# Heavy- and light-chain contacts on the ligand-binding domain of an AsnC/Lrp-type regulator

The target is the ligand-binding domain of a transcription regulator of the AsnC/Lrp family. The site poses a mixed chemical problem. A helix offers greasy side chains beside small and polar ones, the loop after it carries positive charge, and a neighbouring strand brings threonines whose backbone can also bond. A binder has to bury the greasy part without leaving charges badly paired. Every pose, contact and ranking here comes from computed structure prediction; none has been measured at the bench.

Target sequence: MTKNAGKIYLLINTEIGKERYVRDELRKLEHVNSADMITGRYDIIATLEGESVGEIFATVINSIRAIKGIVRTETNVVFN

The binder is an antibody Fv, numbered sequentially along each chain.

Starting design, heavy then light: VH: EVQLVESGGGLVQPGGSLRLSCAASGFTSSGSVTHWVRQAPGKGLEWVASILVKFPYISYADSVKGRFTISADTSKNTAYLQMNSLRAEDTAVYYCAREDGFDLDEREPLKEYWGQGTLVTVSS VL: DIQMTQSPSSLSASVGDRVTITCRASQSTSYSLAWYQQKPGKAPKLLIYSVDYLQSGVPSRFSGSRSGTDFTLTISSLQPEDFATYYCQQEDNLKRTFGQGTKVEIK

Predicted structure:
Amino acid sequence: MTKNAGKIYLLINTEIGKERYVRDELRKLEHVNSADMITGRYDIIATLEGESVGEIFATVINSIRAIKGIVRTETNVVFN
Amino acid sequence: EVQLVESGGGLVQPGGSLRLSCAASGFTSSGSVTHWVRQAPGKGLEWVASILVKFPYISYADSVKGRFTISADTSKNTAYLQMNSLRAEDTAVYYCAREDGFDLDEREPLKEYWGQGTLVTVSS
Amino acid sequence: DIQMTQSPSSLSASVGDRVTITCRASQSTSYSLAWYQQKPGKAPKLLIYSVDYLQSGVPSRFSGSRSGTDFTLTISSLQPEDFATYYCQQEDNLKRTFGQGTKVEIK
């Protein structure tokens, strides 16, 4: 699989004190290449990769919805 | 104010074809997921196919792969199920269901809407 | 290829009873499980998604939970309008699998 087939950055805000939990749950998900706690406007950045953007979403959207402690998510689809 | 209306059901002979439509109104998202689910008389629910319109992505139940095609026309806010090579076991009420919104930053309750179904009868 | 085994297939209960319906998944590969209610002649209605999130407008007497591959729908105090068939449904990669259904009858 090449990294340029489908790639997404998720920028995530969490409830206070949930940052590590949310990061760790994200790291368990299929297609999640990385999830890191960061400084600034968002608490976590995750990278997701797959054969297509549609496949990534079809696989992970409901799992991400189920993670307790997410307040906000911003999805950025990578263009090549 | 959200509505889904299925149409296109009817009586058809084995081997025949039908095209079902699922016309939507009141939805605000272009990235919605639409599902077709069927229910044979007196039986449970059986998923048939789904389409994620944005990015696009499609999945089919094994029982319909190669015979059925799901599609969508976003300009008409309508999803379709083209059913070919119909068999008696395809006889069912066909429902469409659609999510309102696909954005992951929605921590609002998921909203999923269903039509009232359209009957497909495959009989000699 | 996830199979959902729903139990019981039917039950009878009185108004005010606590009712529990269980679904077992054949694999722990899905993070998404939903519960639907269907009344005769009507389309299914989503009650619960993502294991335990109530859909808007669903009464709080409905709840969902998970233990391993076992998923449970609970109605804390059964009401007359809860007479219906209930289905669990899991999703993996947009593929949905419904359980066989549980018919809840009011005594």
């Amino acid at each position: 699989m090449t990294k340029n087939a489908g790639k997404i950055y998720l920028l995530i805000n969490t409830e206070i004190g949930k940052e590590r939990y949310v990061r760790d749950e994200l790291r368990k998900l299929e297609h999640v290449n990385s999830a890191d706690m960061i400084t600034g406007r968002y608490d976590i950045i995750a990278t997701l990769e797959g054969e297509s953007v549609g496949e990534i979403f079809a696989t992970v959207i409901n799992s991400i919805r189920a993670i307790k402690g997410i307040v906000r998510t911003e999805t950025n689809v990578v263009f090549n | 104010e959200v509505q889904l209306v299925e149409s296109g059901g009817g009586l058809v002979q084995p081997g025949g074809s039908l095209r079902l439509s699922c016309a939507a109104s009141g939805f605000t998202s272009s990235g919605s997921v639409t599902h077709w689910v069927r229910q044979a008389p007196g039986k449970g629910l059986e998923w048939v196919a789904s389409i994620l319109v944005k990015f696009p992505y499609i999945s089919y139940a094994d029982s319909v792969k190669g015979r059925f095609t799901i599609s969508a026309d976003t300009s008409k806010n309508t999803a379709y199920l083209q059913m070919n090579s119909l068999r008696a076991e395809d006889t069912a009420v066909y429902y469409c269901a659609r999510e309102d919104g696909f954005d992951l930053d929605e921590r609002e309750p998921l909203k999923e809407y269903w039509g009232q179904g359209t009957l497909v009868t495959v009989s000699s | 290829d996830i199979q959902m085994t729903q139990s019981p297939s039917s039950l009878s209960a009185s108004v005010g009873d606590r009712v529990t319906i269980t679904c077992r998944a054949s694999q722990s590969t899905s993070y998404s499980l939903a519960w639907y209610q269907q009344k005769p002649g009507k389309a299914p209605k989503l009650l619960i998604y993502s294991v335990d999130y109530l859909q808007s407008g669903v009464p709080s007497r409905f709840s969902g939970s998970r233990s391993g591959t076992d998923f449970t729908l609970t109605i804390s105090s059964l009401q007359p309008e809860d007479f219906a068939t209930y289905y669990c449904q899991q999703e993996d990669n947009l593929k949905r699998t419904f359980g066989q259904g549980t018919k809840v009858e009011i005594k």

In the starting model, heavy Phe55 and Tyr57 (CDR-H2) cover the start of the target helix around Val53, Gly54 and Phe57. Heavy Phe102 and Leu104 (CDR-H3) sit over target Phe57 and Ile61, while heavy Glu99 pairs with target Arg65. On the light chain, Asp52 forms a salt bridge with target Lys68, and Glu91 and Asn93 hydrogen-bond to target Asn62 and Thr59.

## CDR-H3 and CDR-L1 over the helix

Trial 1 combines heavy Phe102Glu and heavy Arg107Met, both in CDR-H3. The pair is predicted to be tolerated, with no gain, so the incumbent stays. Phe102 covers target Phe57 and Ile61, whereas Glu102 only grazes Arg65. Arg107 hydrogen-bonds to the backbone of Ile70 and touches Val71; Met107 instead lies against Arg65, Ile70, Val71, Arg72 and Thr73. Heavy Leu104 also loses Leu10 and Thr73. Probably the broad contact of Met107 offsets the greasy surface given up at 102.

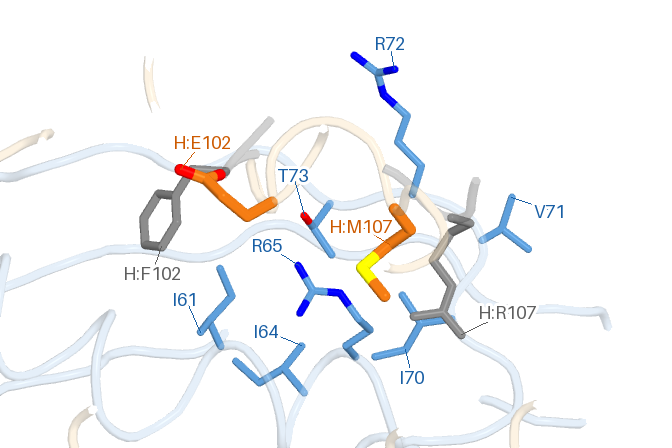
Heavy Arg107Met and Phe102Glu near target Ile61, Ile64, Arg65, Ile70, Val71, Arg72 and Thr73, with the old side chains gray, the new ones orange and the target's residues blue. Only one of the repeated predictions is pictured each time, with dashes for its possible hydrogen bonds; the discussion ignores those that don't recur across predictions.

Trial 2 makes light Ser30Ile in CDR-L1. The modelled interface neither improves nor deteriorates, and the incumbent is kept. Neither Ser30 nor Ile30 holds a steady contact with the target, which fits the flat result: a greasier side chain has little to offer where it meets no partner.

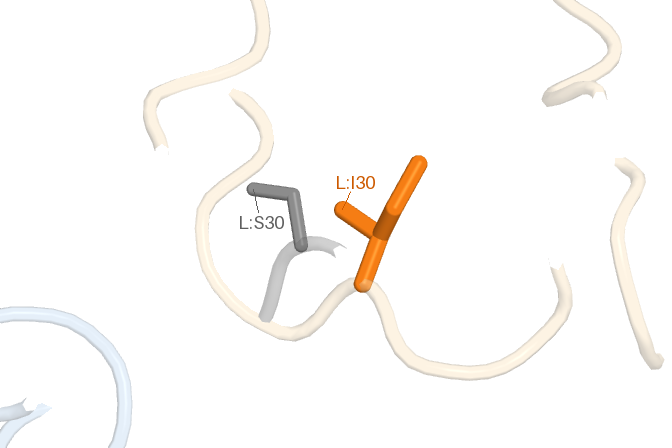
Light Ser30Ile, with no target residue close enough to be drawn.

## CDR-H2 and CDR-H3 around Phe57

Trial 3 joins heavy Phe55Met in CDR-H2 to heavy Arg107Lys in CDR-H3. Together they are predicted to be tolerated, and the incumbent does not change. Phe55 rests on target Val53, Gly54, Phe57 and Val77, of which Met55 keeps Val53 and Phe57. Lys107 retains the contact with Val71 but not the hydrogen bond to the backbone of Ile70. The contacts shrink at both positions, so they don't explain why the ranking holds.

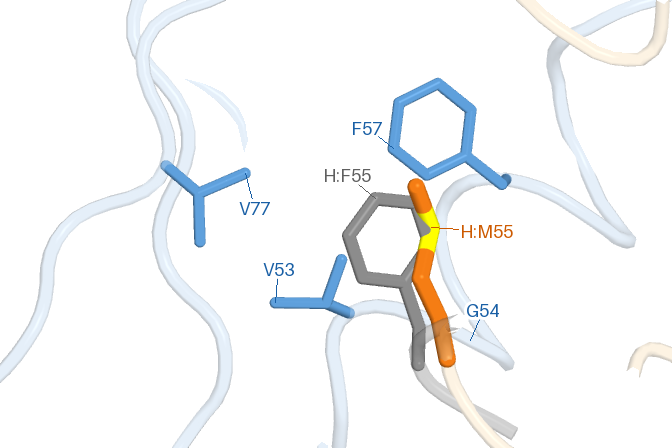
Heavy Phe55Met near target Val53, Gly54, Phe57 and Val77.

Trial 4 tests heavy Leu104Ile in CDR-H3. Its predicted effect is neutral, and the incumbent remains. Leu104 touches target Leu10, Phe57, Ile61, Ile64 and Thr73. Ile104 keeps the three middle residues and gives up Leu10, while its backbone hydrogen-bonds to Thr73; neighbouring heavy Asp105 gains contact with Thr75. The two side chains are equally greasy and similar in size, which may be why the exchange costs nothing.

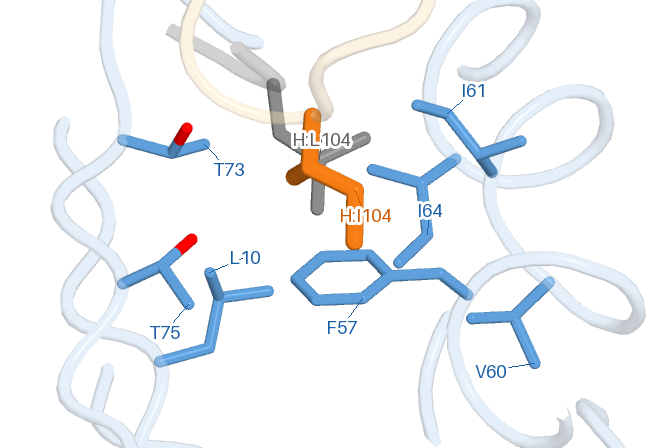
Heavy Leu104Ile near target Leu10, Phe57, Val60, Ile61, Ile64, Thr73 and Thr75.

Trial 5 makes heavy Phe55Tyr in CDR-H2. The mutation is predicted to be advantageous, and this design becomes the incumbent. Tyr55 keeps target Val53, Gly54 and Phe57 but loses Val77. Elsewhere, light Tyr53 gains a hydrogen bond to Lys68. Tyrosine plausibly suits this spot because it stays aromatic while adding a polar group at an edge of mixed character.

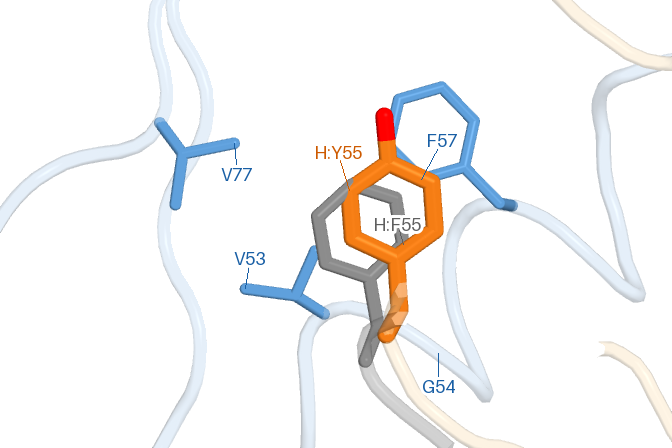
Heavy Phe55Tyr near target Val53, Gly54, Phe57 and Val77.

Trial 6 returns to CDR-H3 with heavy Arg107Met alone. The modelled interface stays level, so the incumbent carries on. Arg107 hydrogen-bonds to the backbone of target Ile70; Met107 trades that bond for contact with Ile70, Val71 and Arg72. Greasy contact seems to stand in for the lost polar one.

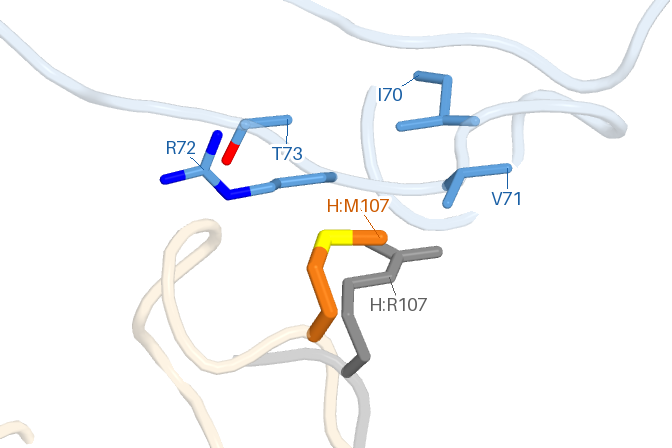
Heavy Arg107Met near target Ile70, Val71, Arg72 and Thr73.

Trial 7 pairs heavy Tyr57Glu in CDR-H2 with heavy Leu104Val in CDR-H3. The modelled interface deteriorates, and the incumbent is retained. Tyr57 lies on target Gly54, Glu55 and Ala58; Glu57 loses Ala58, though its side chain hydrogen-bonds to the backbone of Glu55. Val104 drops Leu10 but keeps Phe57, Ile61 and Ile64, and its backbone bonds to Thr73. Light Tyr31 gains a hydrogen bond to target Glu25, while light Asp92 comes near the like charge of Glu30. A likely cost is the new acid placed beside target Glu55, but the trial cannot separate the two mutations.

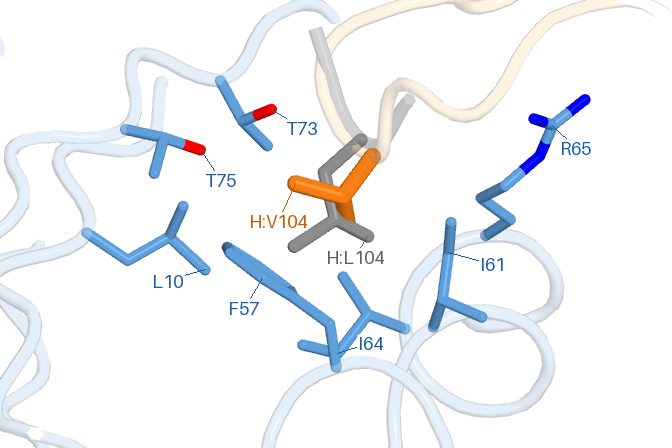
Heavy Leu104Val near target Leu10, Phe57, Ile61, Ile64, Arg65, Thr73 and Thr75.

## The light-chain edge and the tip of CDR-H3

Trial 8 changes two CDR-L1 residues, light Ser30Arg and light Tyr31Asn. The predicted effect is neither positive nor negative, and the incumbent holds its place. Ser30 gives up a hydrogen bond to target Ser63, and Arg30 forms a salt bridge with target Glu30. Position 31 makes only marginal contact either way, first with Ser63 and then with Ala66. Heavy Glu99 gains a salt bridge with Arg65, but light Tyr53 loses its hydrogen bond to Lys68. The polar gains and losses appear to balance.

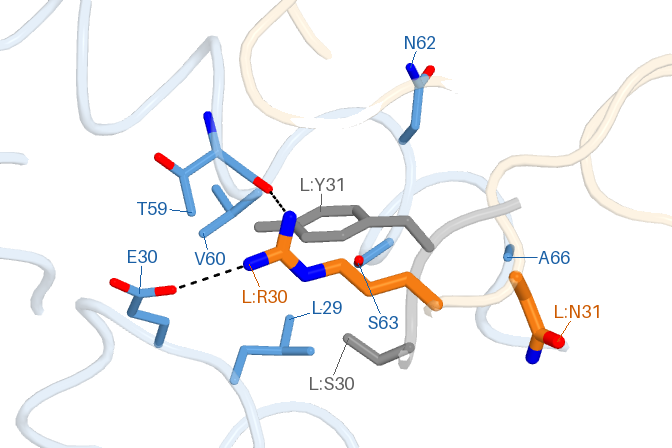
Light Ser30Arg and Tyr31Asn near target Leu29, Glu30, Thr59, Val60, Asn62, Ser63 and Ala66.

Trial 9 combines heavy Gly101Phe in CDR-H3 with light Arg96Tyr in CDR-L3. The modelled interface improves, and the double mutant becomes the incumbent. Gly101 hardly reaches target Arg65, whereas Phe101 lies on Ile61. Light position 96 has no steady target contact before or after. The pose also shifts: heavy Tyr55 gains Val77 and heavy Asp103 gains a hydrogen bond and contact with Thr73, while Phe102 loses Ile61 and Leu104 loses Leu10 and Phe57. Phe101 supplies greasy surface that glycine lacks, a plausible source of the gain, though light Arg96Tyr may also contribute.

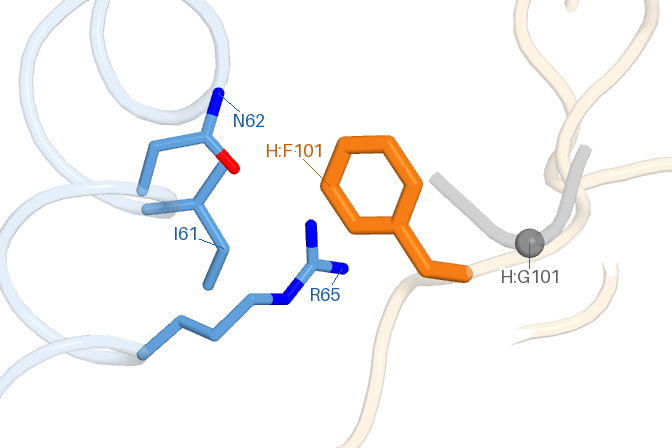
Heavy Gly101Phe near target Ile61, Asn62 and Arg65.

Trial 10 makes light Leu94Ser in CDR-L3. This mutation is predicted to be damaging, and the incumbent stays. Leu94 only brushes target Ala58, while Ser94 touches it more fully and hydrogen-bonds to its backbone. Heavy Leu104 gains Ile64, but heavy Asp103 loses its hydrogen bond to Thr73. The local contacts look better, not worse, so they leave the result largely unexplained.

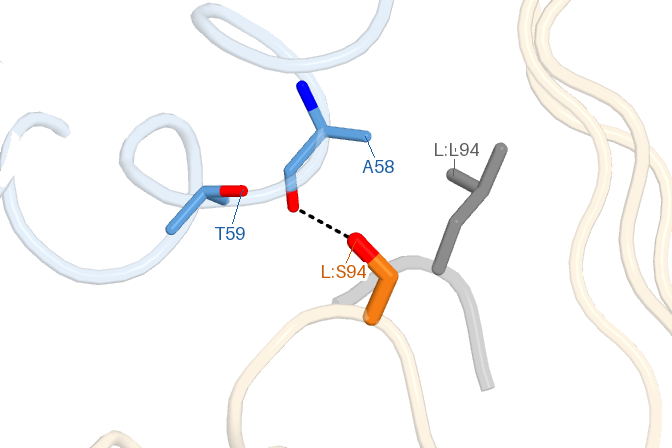
Light Leu94Ser near target Ala58 and Thr59.

## CDR-H3 along the strand

Trial 11 joins heavy Thr34Ala in CDR-H1 to heavy Leu104Ile in CDR-H3. The predicted effect is positive, and the pair enters the incumbent. Position 34 has no steady target contact with either residue. Leu104 touches target Arg65 and Thr73; Ile104 keeps both, adds Ile64 and Ile70, and preserves the backbone hydrogen bonds to Thr73. The added greasy contact is a reasonable explanation, but a share for Thr34Ala cannot be excluded.

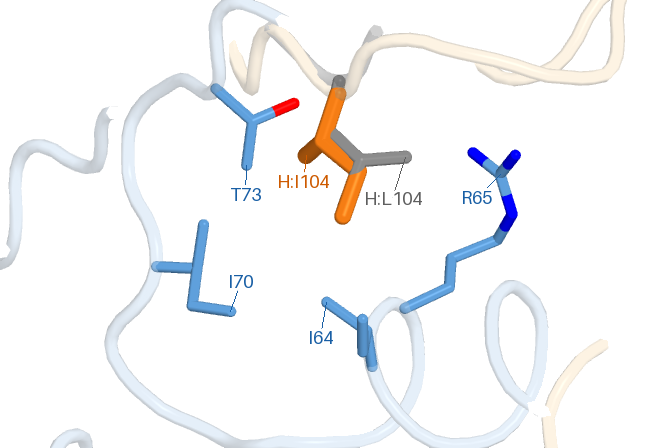
Heavy Leu104Ile near target Ile64, Arg65, Ile70 and Thr73.

Trial 12 pairs heavy Ile104Leu in CDR-H3 with light Glu91Asp in CDR-L3. The modelled interface deteriorates, leaving the incumbent in place. Leu104 keeps Thr73 and the backbone bonds but loses target Ile64, Arg65 and Ile70. Asp91 retains the hydrogen bond to Asn62 that Glu91 makes. The lost greasy contact at 104 may account for the drop, although the shorter acid at 91 is not ruled out.

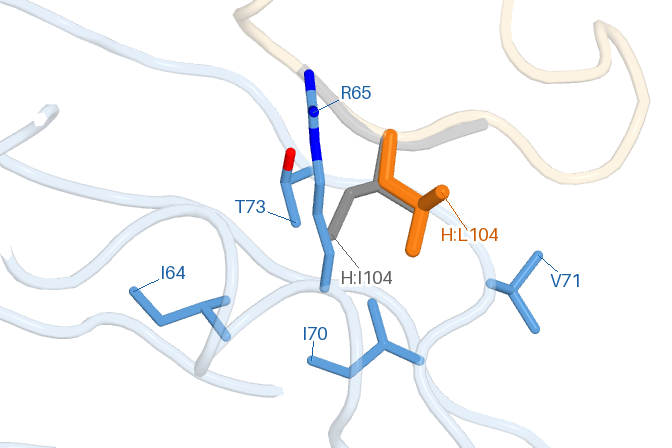
Heavy Ile104Leu near target Ile64, Arg65, Ile70, Val71 and Thr73.

Trial 13 places heavy Arg107Met in CDR-H3 of the present incumbent. Here the mutation is predicted to be damaging, and it is not carried forward. Arg107 sits near the like charge of target Arg72, and Met107 instead contacts Arg65 and Ile70. Light Tyr53 gains Ala66, but heavy Tyr55 loses Val77 and heavy Asp103 loses both its hydrogen bond and its contact with Thr73. Those losses away from 107 probably outweigh the local gain.

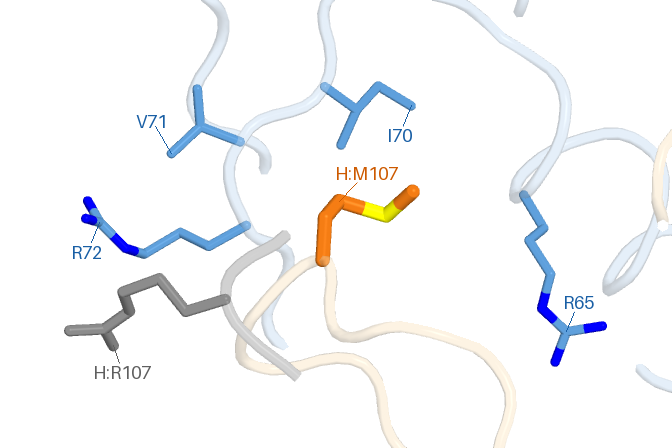
Heavy Arg107Met near target Arg65, Ile70, Val71 and Arg72, with the old binder laid onto the new pose.

Trial 14 combines heavy Leu52Phe in CDR-H2 with heavy Ile104Met in CDR-H3. The combination is predicted to be damaging, and the incumbent survives. Leu52 touches target Gly54, while Phe52 moves to Phe57 and Ala58. Met104 keeps every contact of Ile104, including the backbone bonds to Thr73. Heavy Asp100 gains a backbone hydrogen bond to Arg65, and light Ser32 gains Asn62. Nothing in these contacts explains the decline.

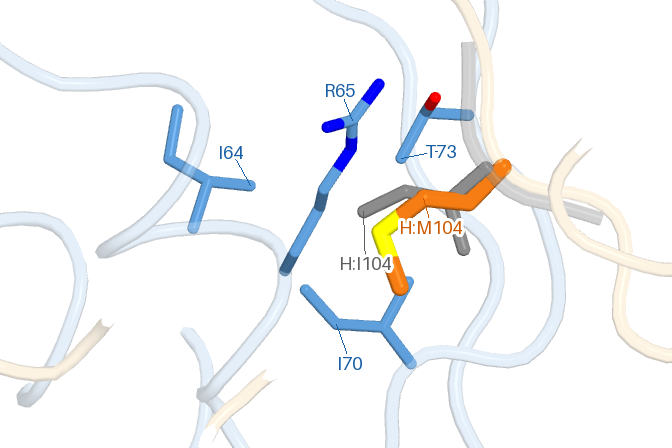
Heavy Ile104Met near target Ile64, Arg65, Ile70 and Thr73.

## CDR-H3 tip, CDR-L1 and CDR-L2

Trial 15 pairs heavy Phe101Tyr in CDR-H3 with light Tyr31Ser in CDR-L1. The pair is predicted to be tolerated, without displacing the incumbent. Phe101 covers target Phe57, Ala58 and Ile61, and its backbone hydrogen-bonds to Arg65; Tyr101 merely skims Arg65. Tyr31 lies on Ser63 and Ala66, of which Ser31 keeps only a faint touch on Ala66. Such losses would suggest a worse ranking, so the level result remains unexplained.

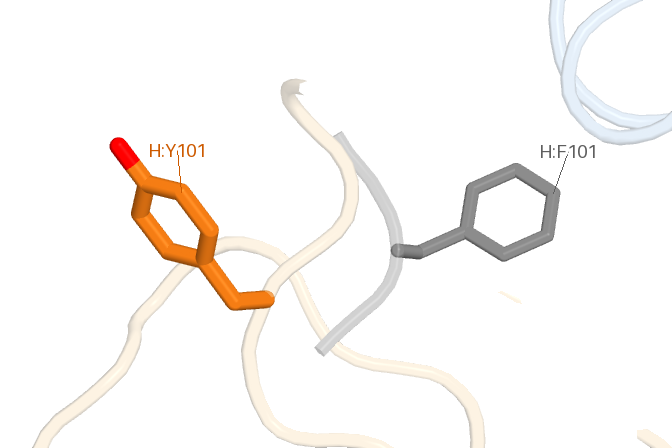
Heavy Phe101Tyr with the old binder laid onto the new pose, and no target residue close enough to be drawn.

Trial 16 makes light Tyr53Glu in CDR-L2. The modelled interface holds steady, and the incumbent is unchanged. Tyr53 lies against target Lys68, and Glu53 forms a salt bridge with it. Opposite charge appears to be a fair substitute for aromatic contact here.

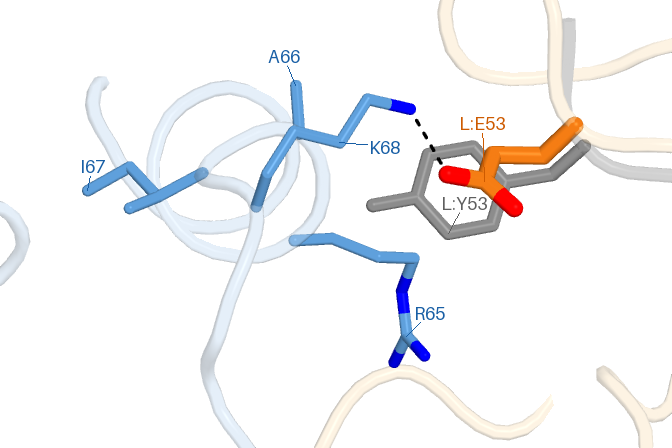
Light Tyr53Glu near target Arg65, Ala66, Ile67 and Lys68.

## The overall best design

The incumbent set in trial 11 is the overall best. It carries heavy Thr34Ala, Phe55Tyr, Gly101Phe and Leu104Ile, with light Arg96Tyr. It ranks far better than the start, although confidence in its predicted interface is only moderate.

Final design, heavy then light: VH: EVQLVESGGGLVQPGGSLRLSCAASGFTSSGSVAHWVRQAPGKGLEWVASILVKYPYISYADSVKGRFTISADTSKNTAYLQMNSLRAEDTAVYYCAREDFFDIDEREPLKEYWGQGTLVTVSS VL: DIQMTQSPSSLSASVGDRVTITCRASQSTSYSLAWYQQKPGKAPKLLIYSVDYLQSGVPSRFSGSRSGTDFTLTISSLQPEDFATYYCQQEDNLKYTFGQGTKVEIK

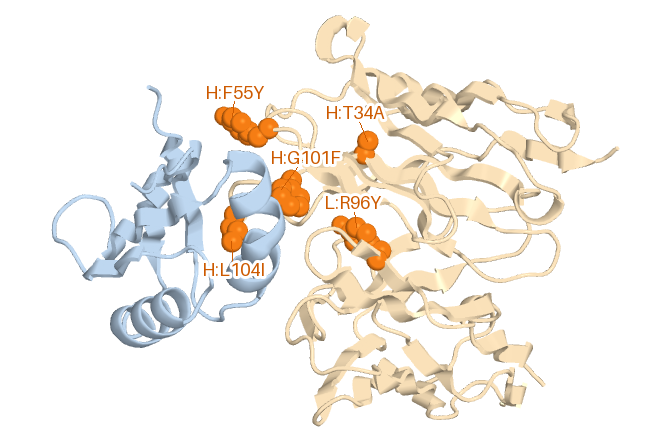
The whole final complex, with the target pale blue, the binder pale orange and the side chains that differ from the start shown as orange spheres.

## What this target wants from a binder

The predictions favor an aromatic residue at heavy 55, against target Val53, Phe57 and Val77. Tyrosine ranks above phenylalanine there, and that comparison stands alone. Heavy Tyr57 is worth keeping; the acid tried beside target Glu55 ranks worse, though alongside another mutation.

At the tip of CDR-H3, heavy Phe101 gives target Phe57, Ala58 and Ile61 a greasy partner. Its arrival coincides with a gain, but tyrosine is also tolerated, each time with a light-chain mutation alongside. Heavy 104 needs a greasy side chain facing Ile64 and Ile70. Isoleucine is the favored choice in the later pose, whereas in the starting pose it merely equals leucine. Heavy Asp103 and the backbone of 104 tie the loop to Thr73.

Heavy 107 depends on its surroundings: methionine is level in the earlier pose and damaging in the later one, so arginine is the safer choice despite its closeness to target Arg72. On the light chain, Asp52 pairs with Lys68, and position 53 accepts either tyrosine or glutamate. Leu94 is better left alone, even though its contacts don't show why. Light position 30 accepts varied side chains with little predicted effect.

The main things to avoid are acids near target Glu55 and changes that loosen the contacts with Thr73. A new local contact alone is no assurance of a better predicted interface.